The target is macrophage migration inhibitory factor (MIF) from Clostridia: MPYIQISMSEKLDDKKIESLKAMLGEKIALLPGKSEAVLMIQIDDGKTMFFAGEAGKCAMVQVHLYKESPKEAKALFSSEVLKSLSEMADLPIDRIFLNFAEHSEWATRGSLK

The starting binder is a nanobody of 116 residues: EVQLVESGGGLVQAGGSLRLFCAASGFTLSNDLIAWLRQAPGKRREWVALINEDGRKFYADSVKDRFTISRDNAKNTVSLQMNSLKPEDTAIYFCARFKEGSPPLWGQGTQVTVSS

Predicted structure:
Amino acid sequence: MPYIQISMSEKLDDKKIESLKAMLGEKIALLPGKSEAVLMIQIDDGKTMFFAGEAGKCAMVQVHLYKESPKEAKALFSSEVLKSLSEMADLPIDRIFLNFAEHSEWATRGSLK
Amino acid sequence: EVQLVESGGGLVQAGGSLRLFCAASGFTLSNDLIAWLRQAPGKRREWVALINEDGRKFYADSVKDRFTISRDNAKNTVSLQMNSLKPEDTAIYFCARFKEGSPPLWGQGTQVTVSS
């Protein structure tokens, strides 16, 4: 049950938002046991953001996972997502960051798993 | 005891082809996420190809259109067809099984050497 939240300083048009959604849906399958069918995405573009004291041209990707995934799979997922986001949103790769939060408990379909 | 065993490595001239096999013993691969990784001397291990639980296939950019990953459930194997080999493809190739909530299971590796 993955949930991905992306915060971005730059505003993206609807076509780019849809492409970003599609890219995340494809790449989530790099993580064992994860699929687009159970993926939730939140994209917050056009936000006031600073990195290293400078405004703009940055993004933060928060990846929430039910259960732990192998570090190697997370590394591949990170590289693929960061590369694609940098290209699609025209953001410098060194101003985009990604983290994982792995949760032991997740409620779905009205119950705790 | 569960294990993965790679085979099919060897020496080949640039432009040639090899087919690697990853055989599972002690378990069935049918729905497991299986990857090929490689490690060249003095370098970090890097991803090459992956076939997920649903049969979707992913490739590193450096091997896309040259390598093909395939699963054969009847033989309990995953294979990597490597075409148009380059000296840069020289590495030890490992197969690994990734599973949610478990440590990866690694094979011991098979050497691929591509001479110029």

The site on MIF combines helical residues (E26, A29, L30, E72, A73, L76, E80, K83), two loop stretches (L31 to S35, and K67, E68 and P70) and the strand residue Y66. Numbering runs sequentially along each chain rather than by an antibody scheme. Every structure and effect described here is a computer prediction, not a measurement.

Mutations are always in the nanobody, and target residues are marked as MIF's. Each variant is compared with its parent, the best design so far.

Do F58Y and G101V together sacrifice predicted binding strength?

Result: Yes, a great deal of it. In the parent, F58 in CDR2 rests on MIF's E26, A29 and L30, and G101 in CDR3 forms a backbone-to-backbone hydrogen bond with MIF's E68. The variant adds a hydroxyl to the ring and branching to the flexible glycine position. It cannot be placed reliably on MIF, so its contacts offer no explanation.

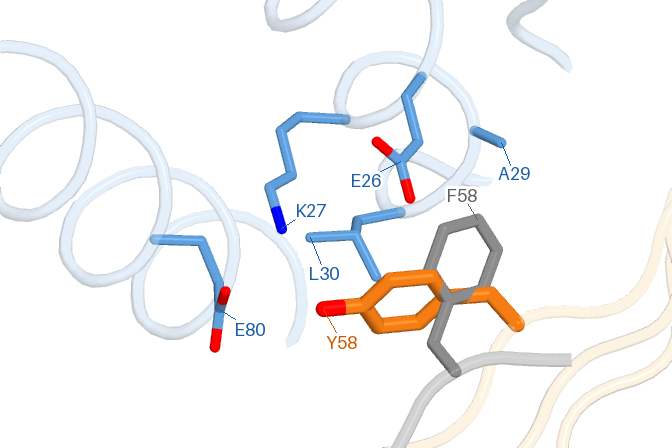
F58Y beside MIF's E26, A29, L30 and E80, with the old side chain gray, the new one orange and target residues blue. The close-ups each come from a single predicted structure, whose polar contacts are dashed; a bond that most other predictions lack is treated as absent in the text.

Claim: the D54E variant is predicted to bind better than the parent. Agree or disagree?

Result: Disagree; it's about equal. D54 in CDR2 has no consistent contact with MIF. Glutamate carries the same charge one carbon farther but only brushes MIF's S35, so the position seems peripheral. The parent stays.

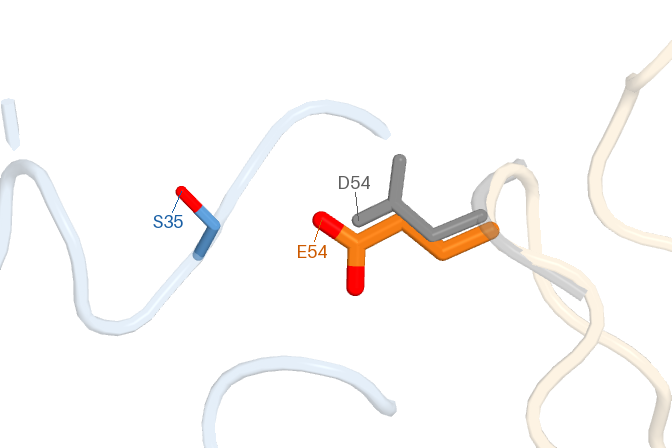
D54E near MIF's S35.

Is combining R56Y and P104M harmful or helpful to the modelled complex?

Result: Harmful. R56 in CDR2 lies against MIF's E26 and A29, and P104 in CDR3 against MIF's P70. The variant gives up both a positive charge near an acidic residue and a proline's rigidity. Either could matter, but no dependable pose emerges to tell us.

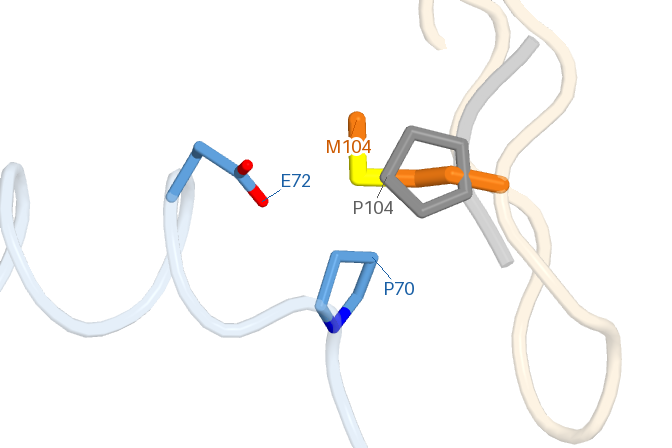
P104M with MIF's P70 and E72.

With E100S and P104A, is predicted binding tightened or loosened?

Result: Seemingly neither. E100 in CDR3 had a salt bridge to MIF's K34 and leaned on MIF's K67; serine only skims these and their neighbours. Alanine at 104 just grazes MIF's P70 and E72, while the nanobody's F98 picks up MIF's A73. Neither original side chain appears essential, though the new contact may offset a loss. The parent is retained.

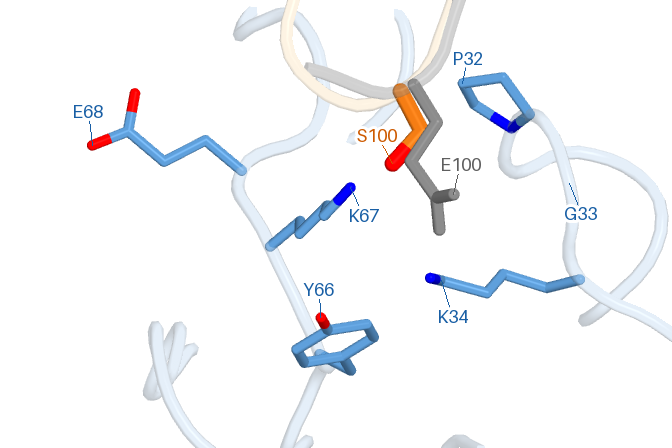
E100S among MIF's P32, K34, Y66, K67 and E68.

True or false: F98D with S102L makes the nanobody a weaker predicted binder.

Result: True, far weaker. In CDR3, F98 spreads its ring over MIF's P32, P70 and E72, whereas S102 hardly reaches MIF's P70. The variant has no trustworthy pose. Replacing a ring with a negative charge next to prolines and a glutamate is a plausible cause, but the added leucine may contribute.

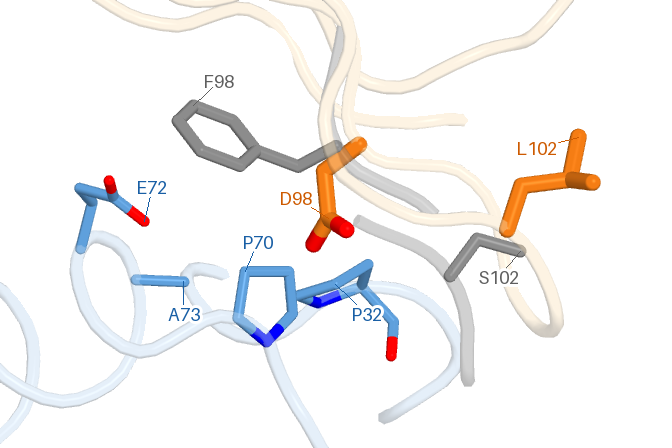
F98D and S102L laid onto the parent's pose, near MIF's P32, P70, E72 and A73.

Does E100M make this binder stickier to MIF in the model?

Result: No, about equally sticky. Methionine cannot form the salt bridge with MIF's K34, but it still lies along MIF's K67. That salt bridge again looks dispensable, perhaps because water competes for exposed charges. The parent remains unchanged.

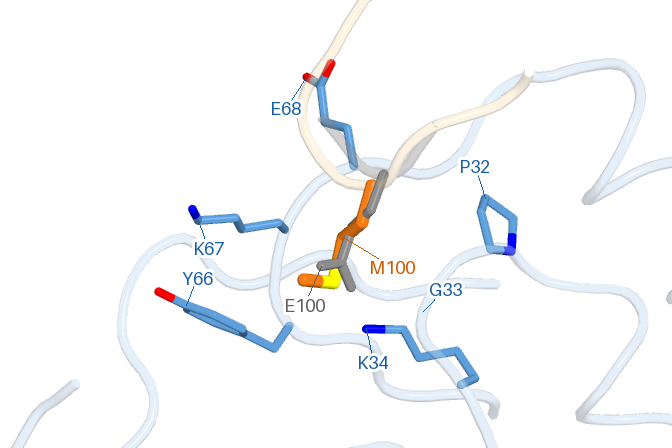
E100M near MIF's K34, Y66, K67 and E68.

Does pairing L33Y with G101V sacrifice predicted binding strength?

Result: No, strength improves. L33 in CDR1 sat against MIF's P32 alone. Tyrosine covers MIF's L30 as well and hydrogen-bonds to its backbone, which leucine's side chain cannot do. V101 preserves the backbone bond to MIF's E68 and adds packing on MIF's K67, displacing E100 there, while P104 leaves MIF's P70. Either mutation could account for the gain, and both enter the new parent.

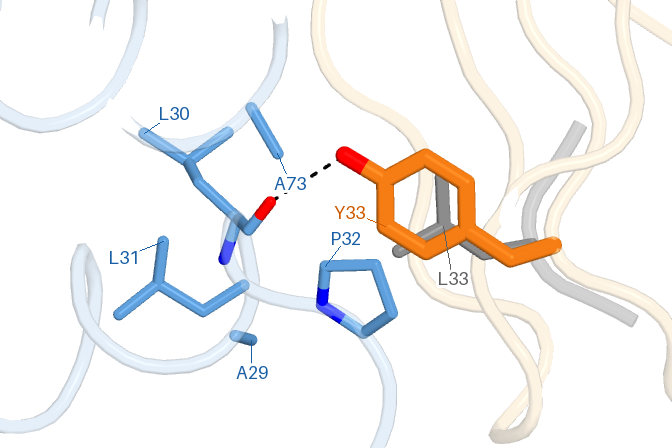
L33Y with MIF's A29, L30, L31, P32 and A73.

Claim: the variant with Y33W and F98Y is a better predicted binder than this parent. Agree or disagree?

Result: Disagree; it is expected to bind much worse. Tryptophan retains Y33's contacts and also reaches MIF's A73, and Y98 sits on MIF's P70 and E72 as F98 did. Elsewhere, L50 gains MIF's L30 and framework residue W106 loses MIF's E72. These shifts hardly explain so large a drop, though two enlarged side chains might strain the fit.

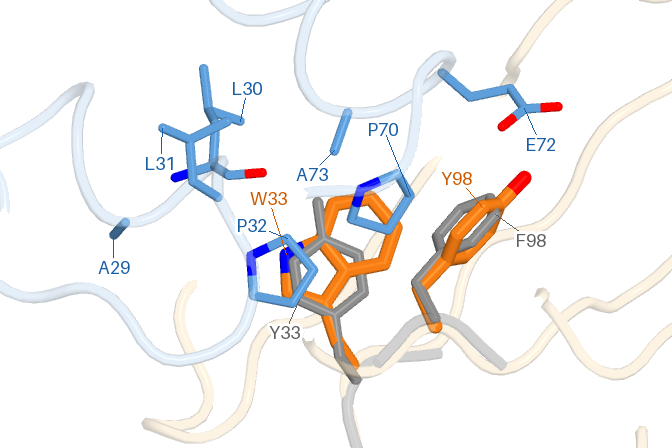
Y33W and F98Y with MIF's L30, P32, P70, E72 and A73.

Is E53Y harmful or helpful to the predicted complex?

Result: Harmful. E53 in CDR2 rests on MIF's P32 and hydrogen-bonds to the backbone of MIF's G33. Tyrosine loses both interactions and merely brushes MIF's K34 and S35, and F58's added contact with MIF's E26 does not compensate. A rigid ring probably cannot present its polar tip where this loop needs it.

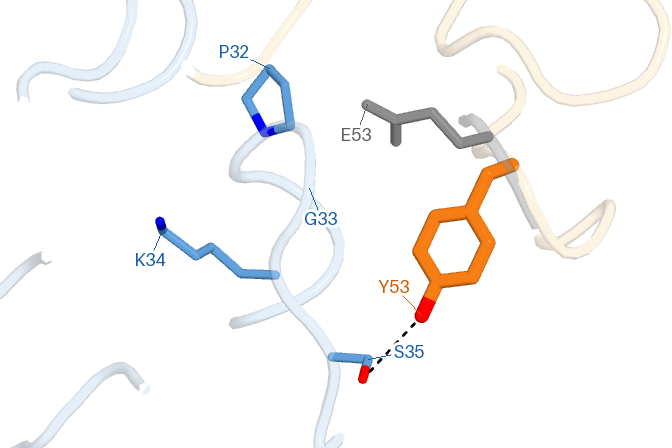
E53Y beside MIF's P32, G33, K34 and S35.

With F98Y and V101T, is modelled binding tightened or loosened?

Result: Loosened, by the look of it. Y98 adds MIF's P32 to the existing contacts with P70 and E72. Threonine, a polar match for valine's shape, stays on MIF's K67, but the backbone bond to MIF's E68 disappears. W106 also loses MIF's E72, as in the other F98Y variant, hinting that the hydroxyl disturbs nearby packing. Either loss could be responsible.

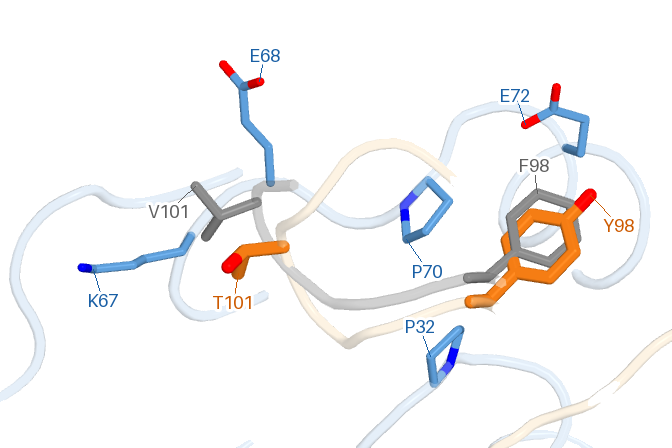
F98Y and V101T with MIF's P32, K67, E68, P70 and E72.

True or false: N52G with F98D weakens predicted binding.

Result: True, and severely. Glycine removes the CDR2 side chain that, in this parent, hydrogen-bonds to the backbone of MIF's A29. Aspartate removes the ring lying on MIF's P70 and E72. No reliable complex results. Both variants containing F98D fare this way, which casts suspicion on it without isolating it.

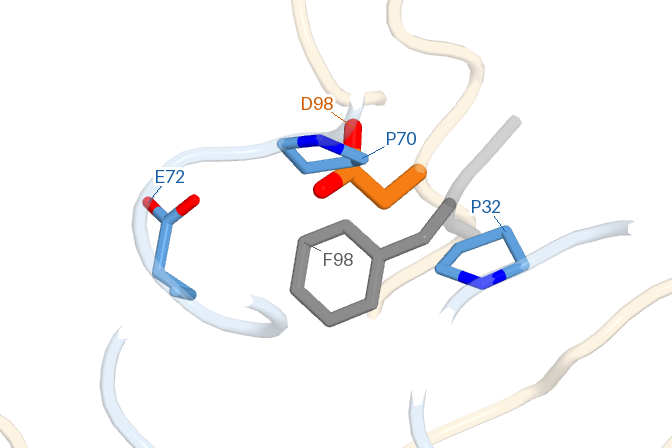
F98D laid onto the parent's pose, near MIF's P32, P70 and E72.

Does K99L make the nanobody stickier to MIF, as modelled?

Result: No, less sticky. Lysine and leucine alike make only glancing contact with MIF's P32 and P70, yet V101 loses its backbone bond to MIF's E68. K99 may therefore help hold CDR3 in shape. That bond also vanished in the V101T variant, suggesting it is worth protecting.

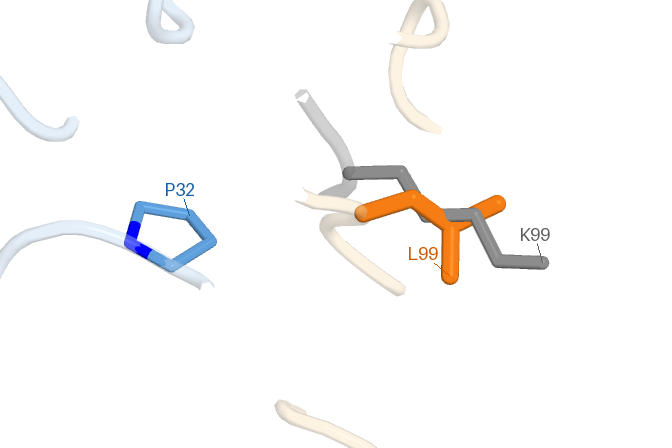
K99L near MIF's P32.

Does E53Q sacrifice predicted binding strength?

Result: No, it adds strength. Glutamine keeps the hydrogen bond to the backbone of MIF's G33, gains another to the backbone of MIF's K34, and shifts its packing from MIF's P32 to G33. It has the slender reach of glutamate that tyrosine lacked, but is neutral and can both donate and accept hydrogen bonds, which likely suits an exposed backbone. E53Q joins the parent.

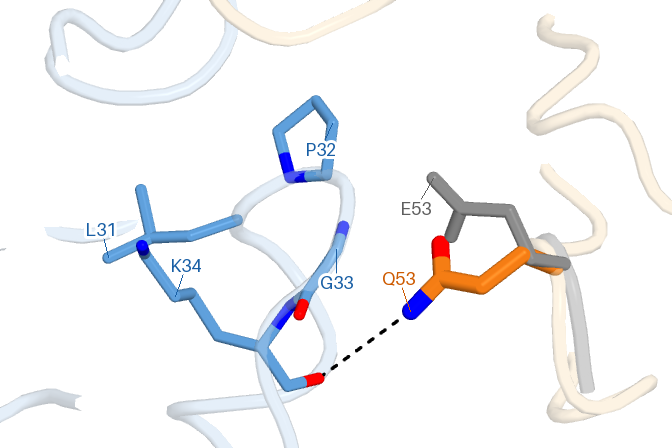
E53Q with MIF's L31, P32, G33 and K34.

Claim: F98A with E100Q gives a better predicted binder than the parent. Agree or disagree?

Result: Disagree; the prediction is far worse, with no convincing pose. Alanine strips away the ring covering MIF's P70 and E72, and glutamine removes the charge paired with MIF's K34. Since earlier parents tolerated uncharged residues at 100, the missing ring is the likelier cause.

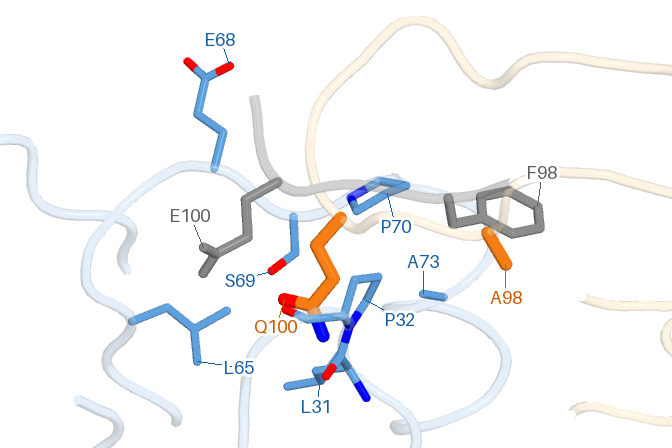
E100Q and F98A laid onto the parent's pose, near MIF's P32, E68, P70 and A73.

Are Y33R and V101Y together harmful or helpful to the computed complex?

Result: Very harmful. Arginine puts a flexible, charged chain where Y33 meets MIF's nonpolar L30 and P32. Tyrosine puts a large ring where V101 fits against MIF's K67 and bonds to MIF's E68. Either might be a mismatch, but the pose is too uncertain to say.

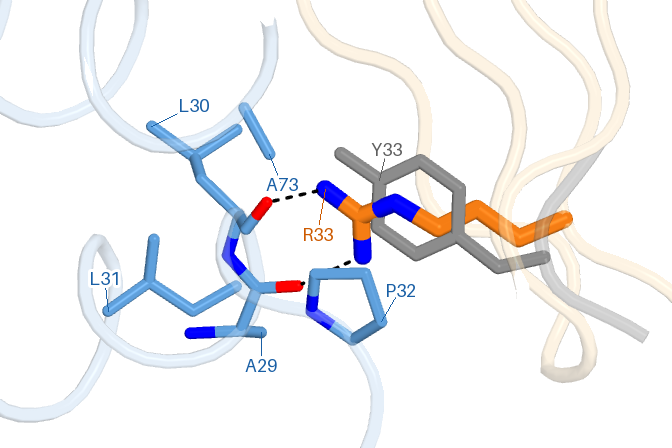
Y33R with MIF's A29, L30, L31, P32 and A73.

With N52A and R56N, is predicted binding tightened or loosened?

Result: Loosened greatly, it appears. Alanine touches MIF's A29 but cannot reproduce N52's hydrogen bond to its backbone. The shorter N56 gives up arginine's faint contact with MIF's E26 and A29. Although L50 gains MIF's L30, Q53 loses its packing on MIF's G33 and its bond to MIF's K34. The CDR2 contacts seem interdependent, though the two mutations cannot be separated.

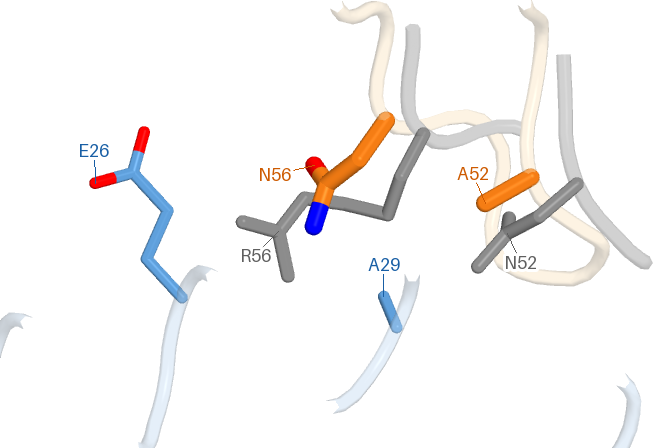
N52A and R56N with MIF's E26 and A29.

True or false: Y33Q makes the nanobody a weaker binder in the prediction.

Result: True, much weaker. Glutamine still bonds to the backbone of MIF's L30 and touches MIF's P32, but it no longer packs against L30, and N52 loses its bond to MIF's A29. This single mutation suggests that a hydrogen bond alone is insufficient here. Tyrosine's ring probably supplies needed nonpolar contact and steadies CDR2.

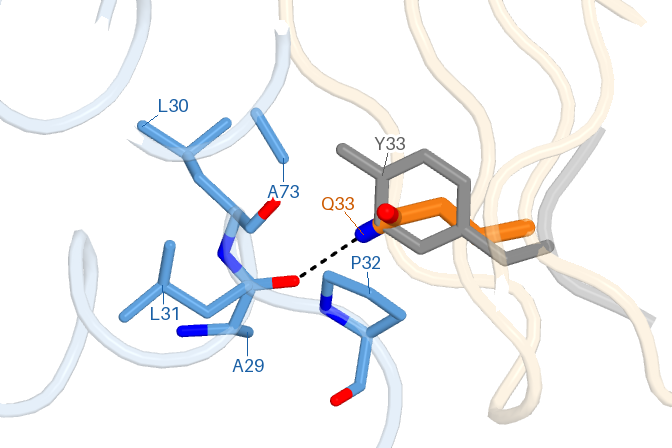
Y33Q with MIF's A29, L30, L31, P32 and A73.

Do T28N and F58Y make the modelled binder stickier to MIF?

Result: Yes, stickier. Position 28 in CDR1 has no lasting contact before or after. F58 rested only on MIF's L30 in this parent, whereas Y58 extends to MIF's L76 and E80 and hydrogen-bonds to E80, a natural partner for a hydroxyl. R56 also settles onto MIF's A29. The contacts point to F58Y, although T28N could act indirectly, and both are kept. F58Y and G101V, so unfavorable in the starting design, now coexist, so their effect evidently depends on the surrounding sequence.

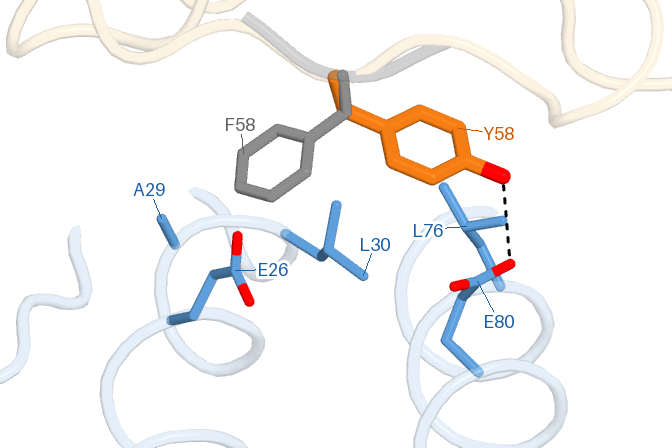
F58Y with MIF's E26, A29, L30, L76 and E80.

This variant is the best overall, with a confidently modelled interface and far stronger predicted binding than the start. It carries T28N, L33Y, E53Q, F58Y and G101V: EVQLVESGGGLVQAGGSLRLFCAASGFNLSNDYIAWLRQAPGKRREWVALINQDGRKYYADSVKDRFTISRDNAKNTVSLQMNSLKPEDTAIYFCARFKEVSPPLWGQGTQVTVSS

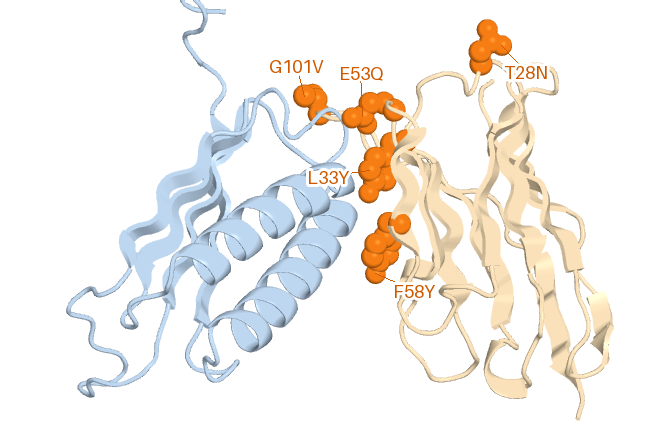
The final complex, with MIF pale blue, the nanobody pale orange and the side chains that differ from the start as orange spheres.

For this target, the predictions favor aromatic rings on nonpolar patches, supported by hydrogen bonds to exposed backbone. They favor tyrosine at nanobody position 33 for MIF's L30 to P32, tyrosine at 58 for MIF's L30, L76 and E80, and phenylalanine at 98 for MIF's P70 and E72. Neutral amides suit 52 and 53, bonding to the backbone of MIF's A29 and G33. Valine at 101 fits against MIF's K67 while preserving the backbone bond to MIF's E68, apparently helped by K99. In the framework, W47 lies on MIF's E72, A73 and L76, W106 on MIF's E72, and D61 pairs with MIF's K83, though none of these was varied.

Positions 54 and 100 look tolerant of the changes tried. The predictions argue against glutamine at 33, tyrosine at 53 and leucine at 99, each tested alone. On the evidence of paired mutations, they also discourage replacing F98, shrinking N52 or R56, and putting arginine or tryptophan at 33 or tyrosine or threonine at 101.